Side-chain swaps in a minibinder against a TfoX C-terminal domain-containing protein

Target, a TfoX C-terminal domain-containing protein from Methanimicrococcus (possibly a single domain of it): MGCCKKKIQNQNAERKQNTESKQNALSAEIEKLEDMPNIGKVVAEKLREVGIETPDQLRAAGSREALLRLRERDSGACLSMLCGLEGAICGVRWHDLPEETKAELKFFHKNLE

Starting design, a helical minibinder of 92 residues: QSLAEEIFEEAEEEGEEVLKDYEDDPFYREFLENLDDEEKLERVLKRYGSYQDDLLEEFLEDLEELFEESGLFRRQARIVKRILERVRRRRQ

Co-folded model of the target and the binder:
Amino acid sequence: MGCCKKKIQNQNAERKQNTESKQNALSAEIEKLEDMPNIGKVVAEKLREVGIETPDQLRAAGSREALLRLRERDSGACLSMLCGLEGAICGVRWHDLPEETKAELKFFHKNLE
Amino acid sequence: QSLAEEIFEEAEEEGEEVLKDYEDDPFYREFLENLDDEEKLERVLKRYGSYQDDLLEEFLEDLEELFEESGLFRRQARIVKRILERVRRRRQ
């Protein structure tokens, strides 16, 4: 039960901090896809071509859905790109993703055949 | 032992742990396996398109560092340098 209470408290604290961070996010033009980890100019443009134009849209779509859209236009989207998208969503370099997360993404990507 | 496996083993020996994260990616394995045959390598790059230029540049920089530190894979290092220059030009 302590884990559930801590999770609820963390969500409330994150909401308050996200609200206060809205003042900083009113510089919202500096929060672009290219500002996210693992995402450079080329990937950002490819994401926009498939309707994912902002970090919030990428977070809402998720790494797996984003990869599926990218693969519809280019079958060469690779496992490392999938991991890069997940890392971007999590705010970390994809190399720093938990090994469990990397394994789950690997399983998903392998099954796209 | 394949060329890709030789490179990954050298990365582990040199402490380039970041390169090991690519070990399970079929594109990067196929890239490394063909790193001494530029004609085959160009076919690999064409098949995977340009989606990977952002990640490919990072990978090539790490690979170049590995080859410099180890003093091994000199032919592959020259090929990596040419490809890295092309990737950087495309991203400008």

The modelled site on the target ran from Gly40, Val42 and Val43, across a patch formed by Lys46, Leu70 and residues from Asp74 to Met81, to Arg93, Trp94, His95, Lys102 and Lys106. It offered exposed backbone, nonpolar surface and positive charges. All structures were computed, and each effect reported here came from a prediction of the interface, with nothing measured. Each variant was made from the current lead, initially the starting design, and compared with it.

1. With Tyr22Gln, predicted binding weakened sharply. In binder helix 2, the tyrosine had rested against target Ser80, Trp94 and His95. The variant could not be placed reliably on the target, suggesting that a flexible amide was a poor substitute for the broad aromatic ring.

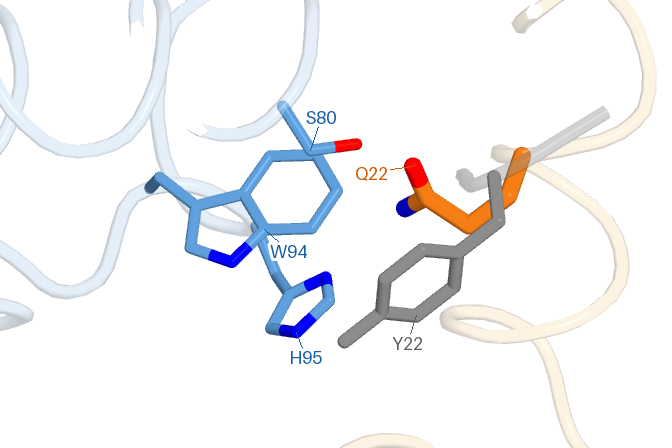
Tyr22Gln laid onto the earlier design's pose, with the old side chain gray, the new one orange and target Ser80, Trp94 and His95 blue. Each close-up shows one of several predicted models, with close polar atoms joined by dashes; some don't hold up in repeat predictions, and the text doesn't count them.

2. When Asp53Pro was made, binding was predicted to be poorer. The aspartate, at the start of binder helix 5, had only grazed target Val42, yet the variant had no dependable binding position. So faint a contact explained little; proline may have disturbed the local backbone.

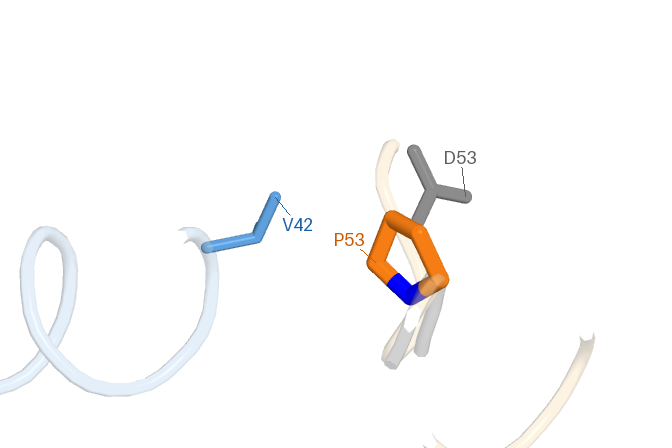
Asp53Pro beside target Val42.

3. Carrying Glu58Lys, the design was predicted to be a much weaker binder than the current lead. The glutamate in helix 5 had formed a salt bridge with target Arg93 and a hydrogen bond to target His95. No convincing complex emerged with lysine, plausibly because it set a positive charge against the arginine.

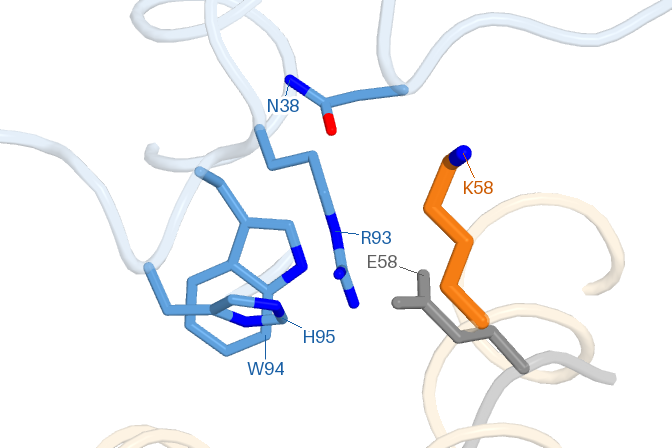
Glu58Lys with target Asn38, Arg93, Trp94 and His95.

4. With Tyr48Ser, computed binding held about steady. The tyrosine in binder helix 4 had lain against target Gly76, whereas serine just brushed target Asp74. The ring apparently contributed little, but removing it brought no gain, and the swap was not kept.

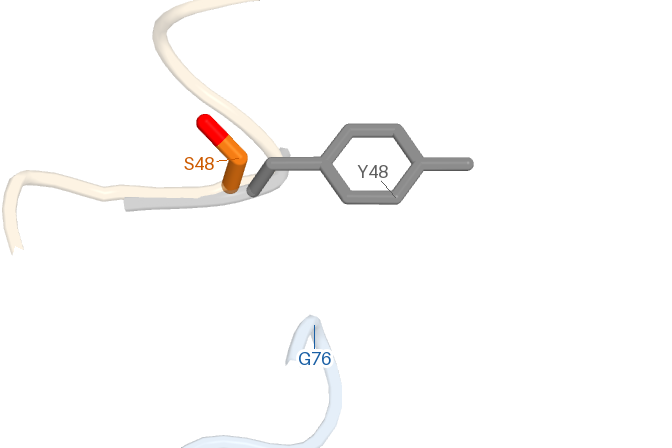
Tyr48Ser beside target Gly76.

5. Once Pro26Lys was made, binding was expected to be better, and the variant became the current lead. Proline, at the start of binder helix 3, had no lasting target contact, and lysine only skimmed target Cys78. Binder Asp25 shifted its packing from target Cys78 to Ser80, while binder Asp54 lost contact with target Gly40 and its hydrogen bond to the target Val43 backbone. These mixed changes did not explain the gain.

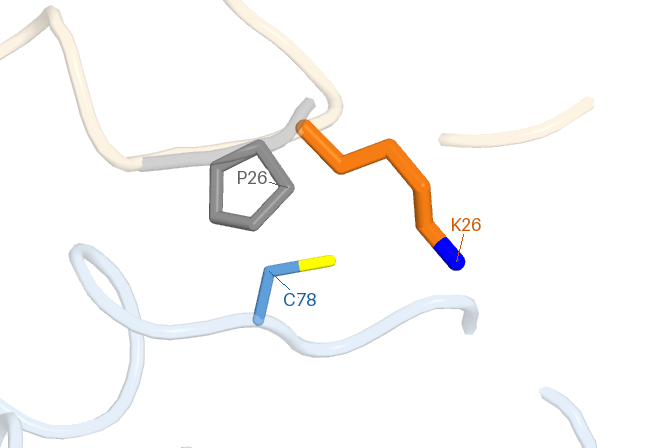
Pro26Lys near target Cys78.

6. Carrying Asp21Gln, the design was modelled as a far weaker binder than the current lead. The aspartate in helix 2 had packed against target Trp94 and His95, hydrogen-bonded to that histidine and paired with target Lys102. Glutamine left the binder's placement uncertain. Losing the salt bridge probably outweighed any relief from repulsion by nearby target Glu99.

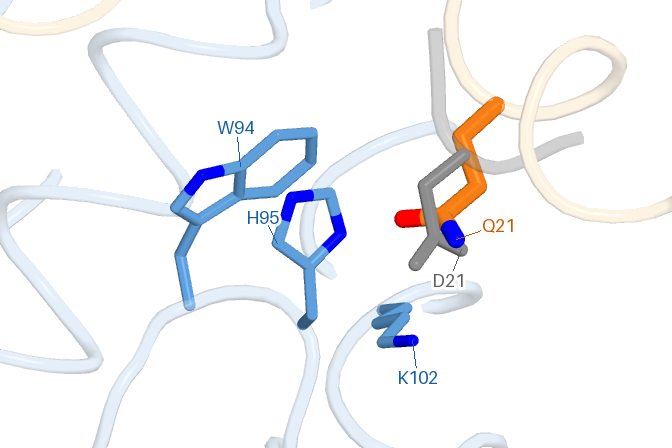
Asp21Gln with target Trp94, His95 and Lys102.

7. With Glu58Asp, predicted binding weakened. The shorter acid kept the salt bridge to target Arg93 but lost the hydrogen bonds that glutamate made to target Trp94 and His95 in the current lead. The position seemed to need reach as well as negative charge.

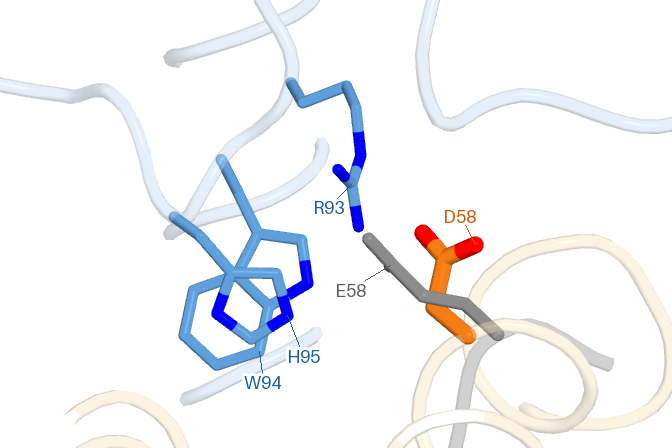
Glu58Asp with target Arg93, Trp94 and His95.

8. When Tyr22Val was made, computed binding was far poorer. Valine still met target Trp94 but gave up the packing and hydrogen bond to target His95, and binder Asp25 no longer packed against target Ser80. New contacts by binder Tyr51 and Asp54 did not compensate. Valine was probably too small to span the surface the ring had covered.

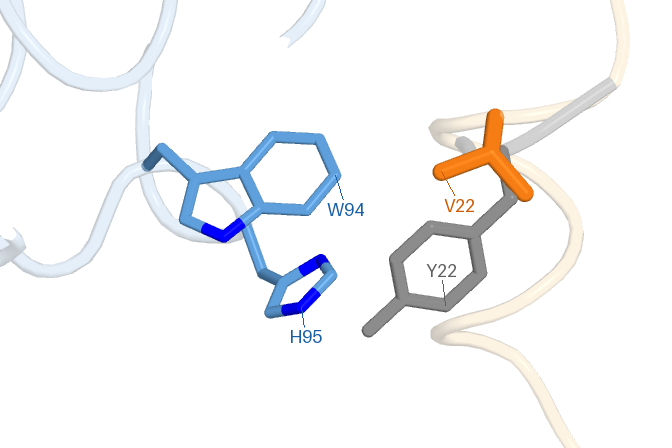
Tyr22Val with target Trp94 and His95.

9. Carrying Leu41Val, the design was predicted to be a stronger binder than the current lead, and replaced it. Neither side chain at this helix 4 position made sustained contact with the target. Binder Asp54 gained packing against target Gly40 and Val42 and a hydrogen bond to the latter's backbone. Binder Asp25 lost its packing against target Ser80, and binder Glu58 its hydrogen bond to target His95. The benefit was presumably indirect, perhaps a small adjustment of the binder's helices.

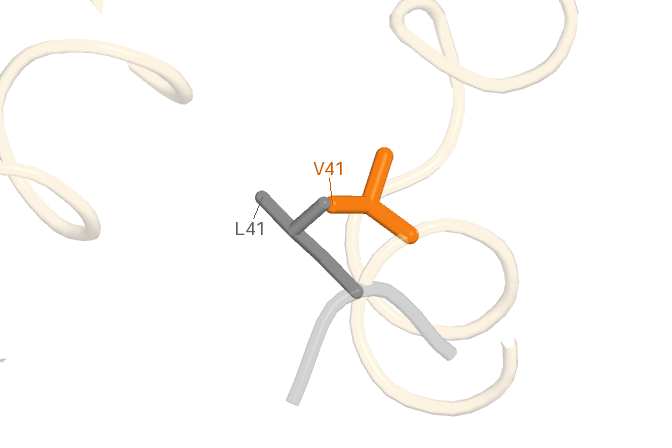
Leu41Val in the binder, with no target residue near enough to draw.

10. With Asp21Glu, modelled binding weakened greatly. Glutamate retained the contact with target Trp94 and the salt bridge to target Lys102, still close to target Glu99, but no longer packed against or hydrogen-bonded to target His95. Binder Asp54 also lost its hold on target Val42. Charge alone appeared insufficient, with aspartate's shorter length fitting better beside the histidine.

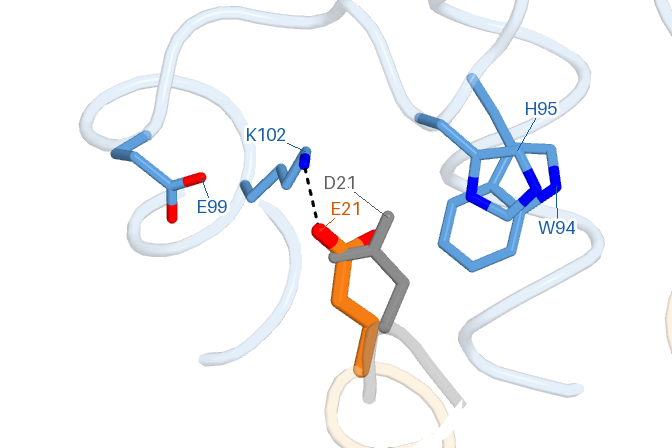
Asp21Glu with target Trp94, His95, Glu99 and Lys102.

11. When Tyr51Arg was made, binding was expected to be poorer. From the binder loop before helix 5, tyrosine had leaned on target Lys46, Asp74 and Met81; arginine found no stable partner. A hydrogen bond to the target Gly76 backbone passed from binder Gln52 to Ser50. A long, charged side chain seemed ill suited to this patch, despite the target aspartate nearby.

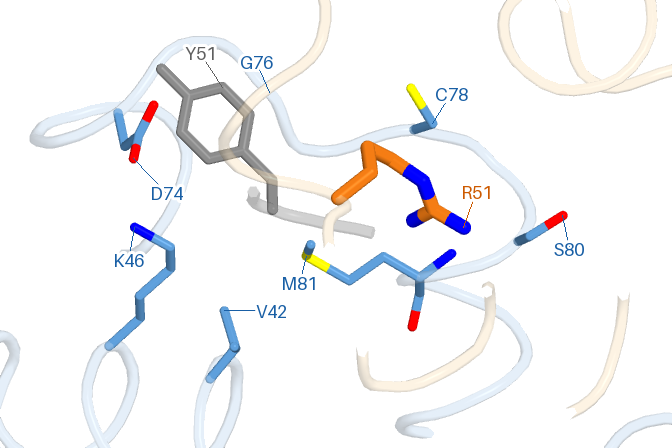
Tyr51Arg among target residues including Lys46, Asp74, Gly76 and Met81.

12. Carrying Tyr51Ile, the design was predicted to be a far stronger binder, and became the current lead. Isoleucine kept contact with target Lys46 and Asp74 and exchanged target Met81 for Leu70 and Gly76. A compact, branched hydrocarbon probably nestled against the leucine and the nonpolar stem of the lysine better than the bulky ring had.

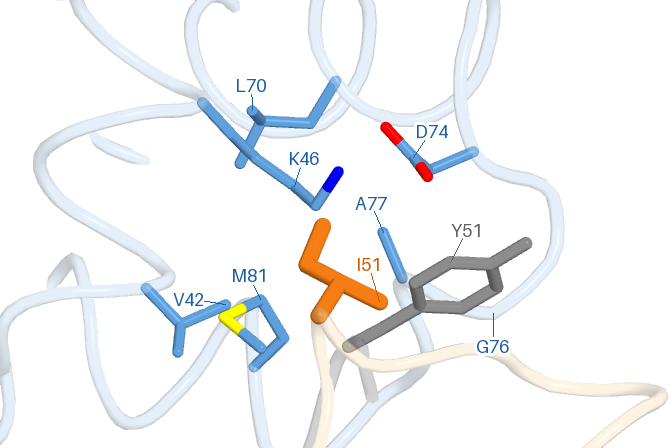
Tyr51Ile among target residues including Lys46, Leu70, Asp74, Gly76 and Met81.

13. With Asp54Glu, computed binding fell steeply. The aspartate in binder helix 5 had sat against target Gly40, Val42 and Val43 and hydrogen-bonded to their backbone. Glutamate kept only the bond to target Gly40, and new contacts by binder Leu55 and Glu58 did not make up the loss. Backbone NH groups at the start of a helix welcome a well-placed carboxylate, and the extra methylene likely spoiled that geometry.

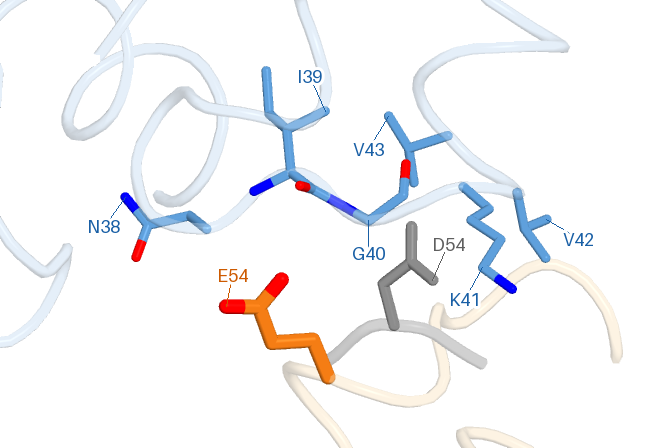
Asp54Glu along target Asn38 to Val43.

14. When Tyr22Ile was made, predicted binding was much poorer. Like valine, isoleucine reached target Trp94 but lost both packing and hydrogen bonding to target His95. Added contacts from binder Asp21 to target Lys102 and from binder Leu55 to target Asn38 did not rescue it. Hydrophobic character evidently could not replace the ring's shape and reach.

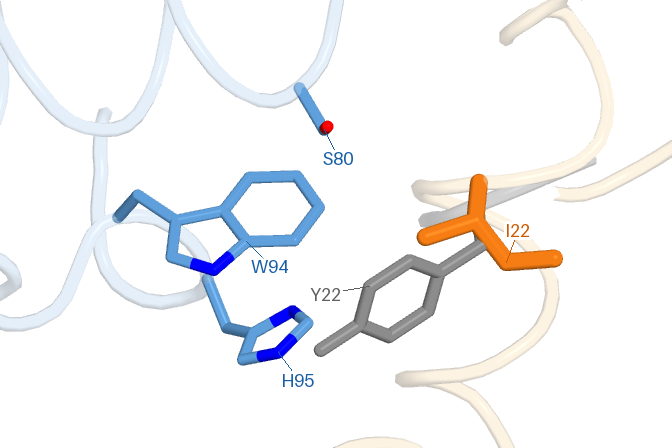
Tyr22Ile with target Ser80, Trp94 and His95.

15. Carrying Tyr28Phe, the design was modelled as a stronger binder than the current lead, and the swap was kept. Both rings, in helix 3, rested against target Ser80. Binder Tyr22 gained contact with that serine while losing its hydrogen bond to target His95. Binder Asp25 picked up target Cys78 as binder Tyr48 left it, and binder Ile51 traded target Gly76 for Ala77. Removing the hydroxyl may have let this region settle more closely, though the ring's own contact did not show why.

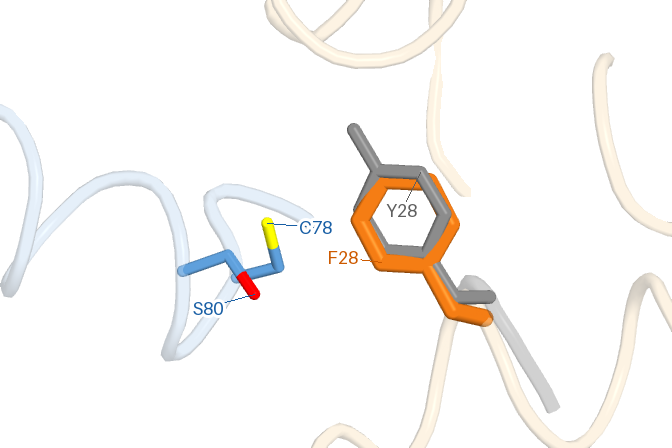
Tyr28Phe with target Cys78 and Ser80.

16. With Asp53Glu, predicted binding weakened. Either acid only grazed target Val42. Binder Tyr22, Gln52 and Leu55 lost interactions with target Ser80, Cys78 and Trp94, respectively, despite gains at target His95 and Val43. Together with the proline variant, this hinted that aspartate helped position the start of binder helix 5.

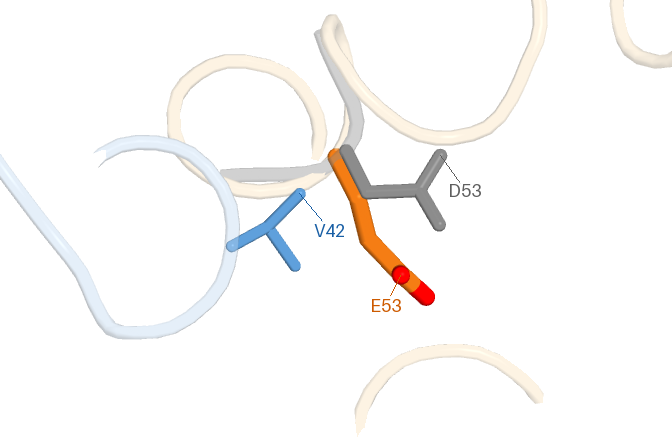
Asp53Glu beside target Val42.

17. When Arg91Lys was made, binding was expected to be comparable, and the current lead stood. Arginine in binder helix 6 had lightly brushed target Gly40, Lys41 and Val42. Lysine packed against target Val42 and hydrogen-bonded through its own backbone to target Lys41, but these closer contacts brought no clear benefit.

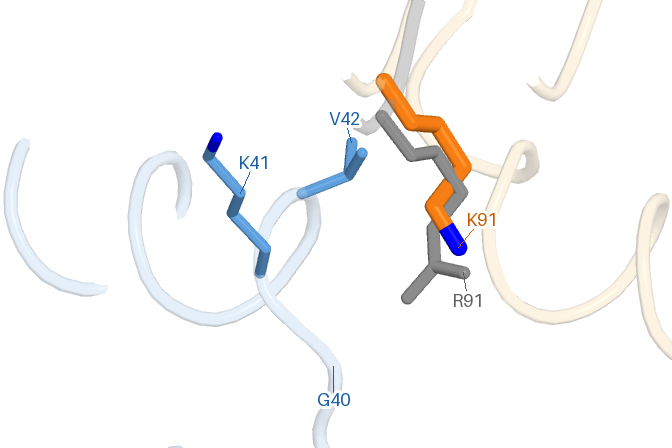
Arg91Lys with target Gly40, Lys41 and Val42.

18. Carrying Ile51Val, the design was predicted to bind about as well as the current lead, which kept its isoleucine. Valine lost target Leu70 but retained target Lys46, Asp74, Ala77 and Met81. A compact, branched shape therefore seemed to matter more than reaching the leucine.

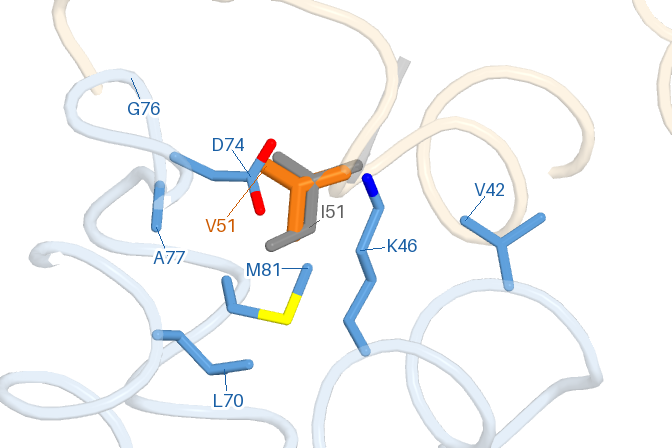
Ile51Val among target residues including Lys46, Leu70, Asp74, Ala77 and Met81.

The best design overall was variant 15, which combined Pro26Lys, Tyr28Phe, Leu41Val and Tyr51Ile. It had a confidently modelled interface and was predicted to bind far better than the starting design.

Final sequence: QSLAEEIFEEAEEEGEEVLKDYEDDKFFREFLENLDDEEKVERVLKRYGSIQDDLLEEFLEDLEELFEESGLFRRQARIVKRILERVRRRRQ

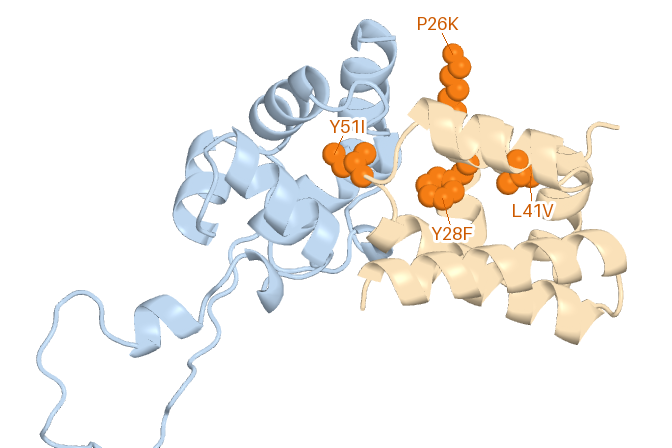
The whole final complex, with the target pale blue, the binder pale orange and the side chains that differ from the start as orange spheres.

Against this target, the predictions favored a binder with acids of particular lengths: Asp21 beside target His95 and Lys102, Asp54 against the backbone around target Val42, and the longer Glu58 facing target Arg93. They favored an aromatic ring at binder position 22, where tyrosine spanned target Trp94 and His95, and a compact, branched nonpolar residue, isoleucine or valine, at binder position 51. Phenylalanine was preferred to tyrosine at binder position 28. Binder Lys26, Val41 and Asp53 were also favored, although they made little or no direct contact. Binder Val18, Asp24, Asp25, Gln52 and Leu55 took part in the interface but were never varied, while positions 48 and 91 tolerated the swaps tried.

The predictions argued against neutralizing binder Asp21, reversing the charge of binder Glu58, replacing the binder's Tyr22 ring with an amide or aliphatic side chain, and placing arginine at binder position 51. They also disfavored exchanging aspartate and glutamate at binder positions 21, 53, 54 and 58, where keeping the charge was not enough to preserve predicted binding.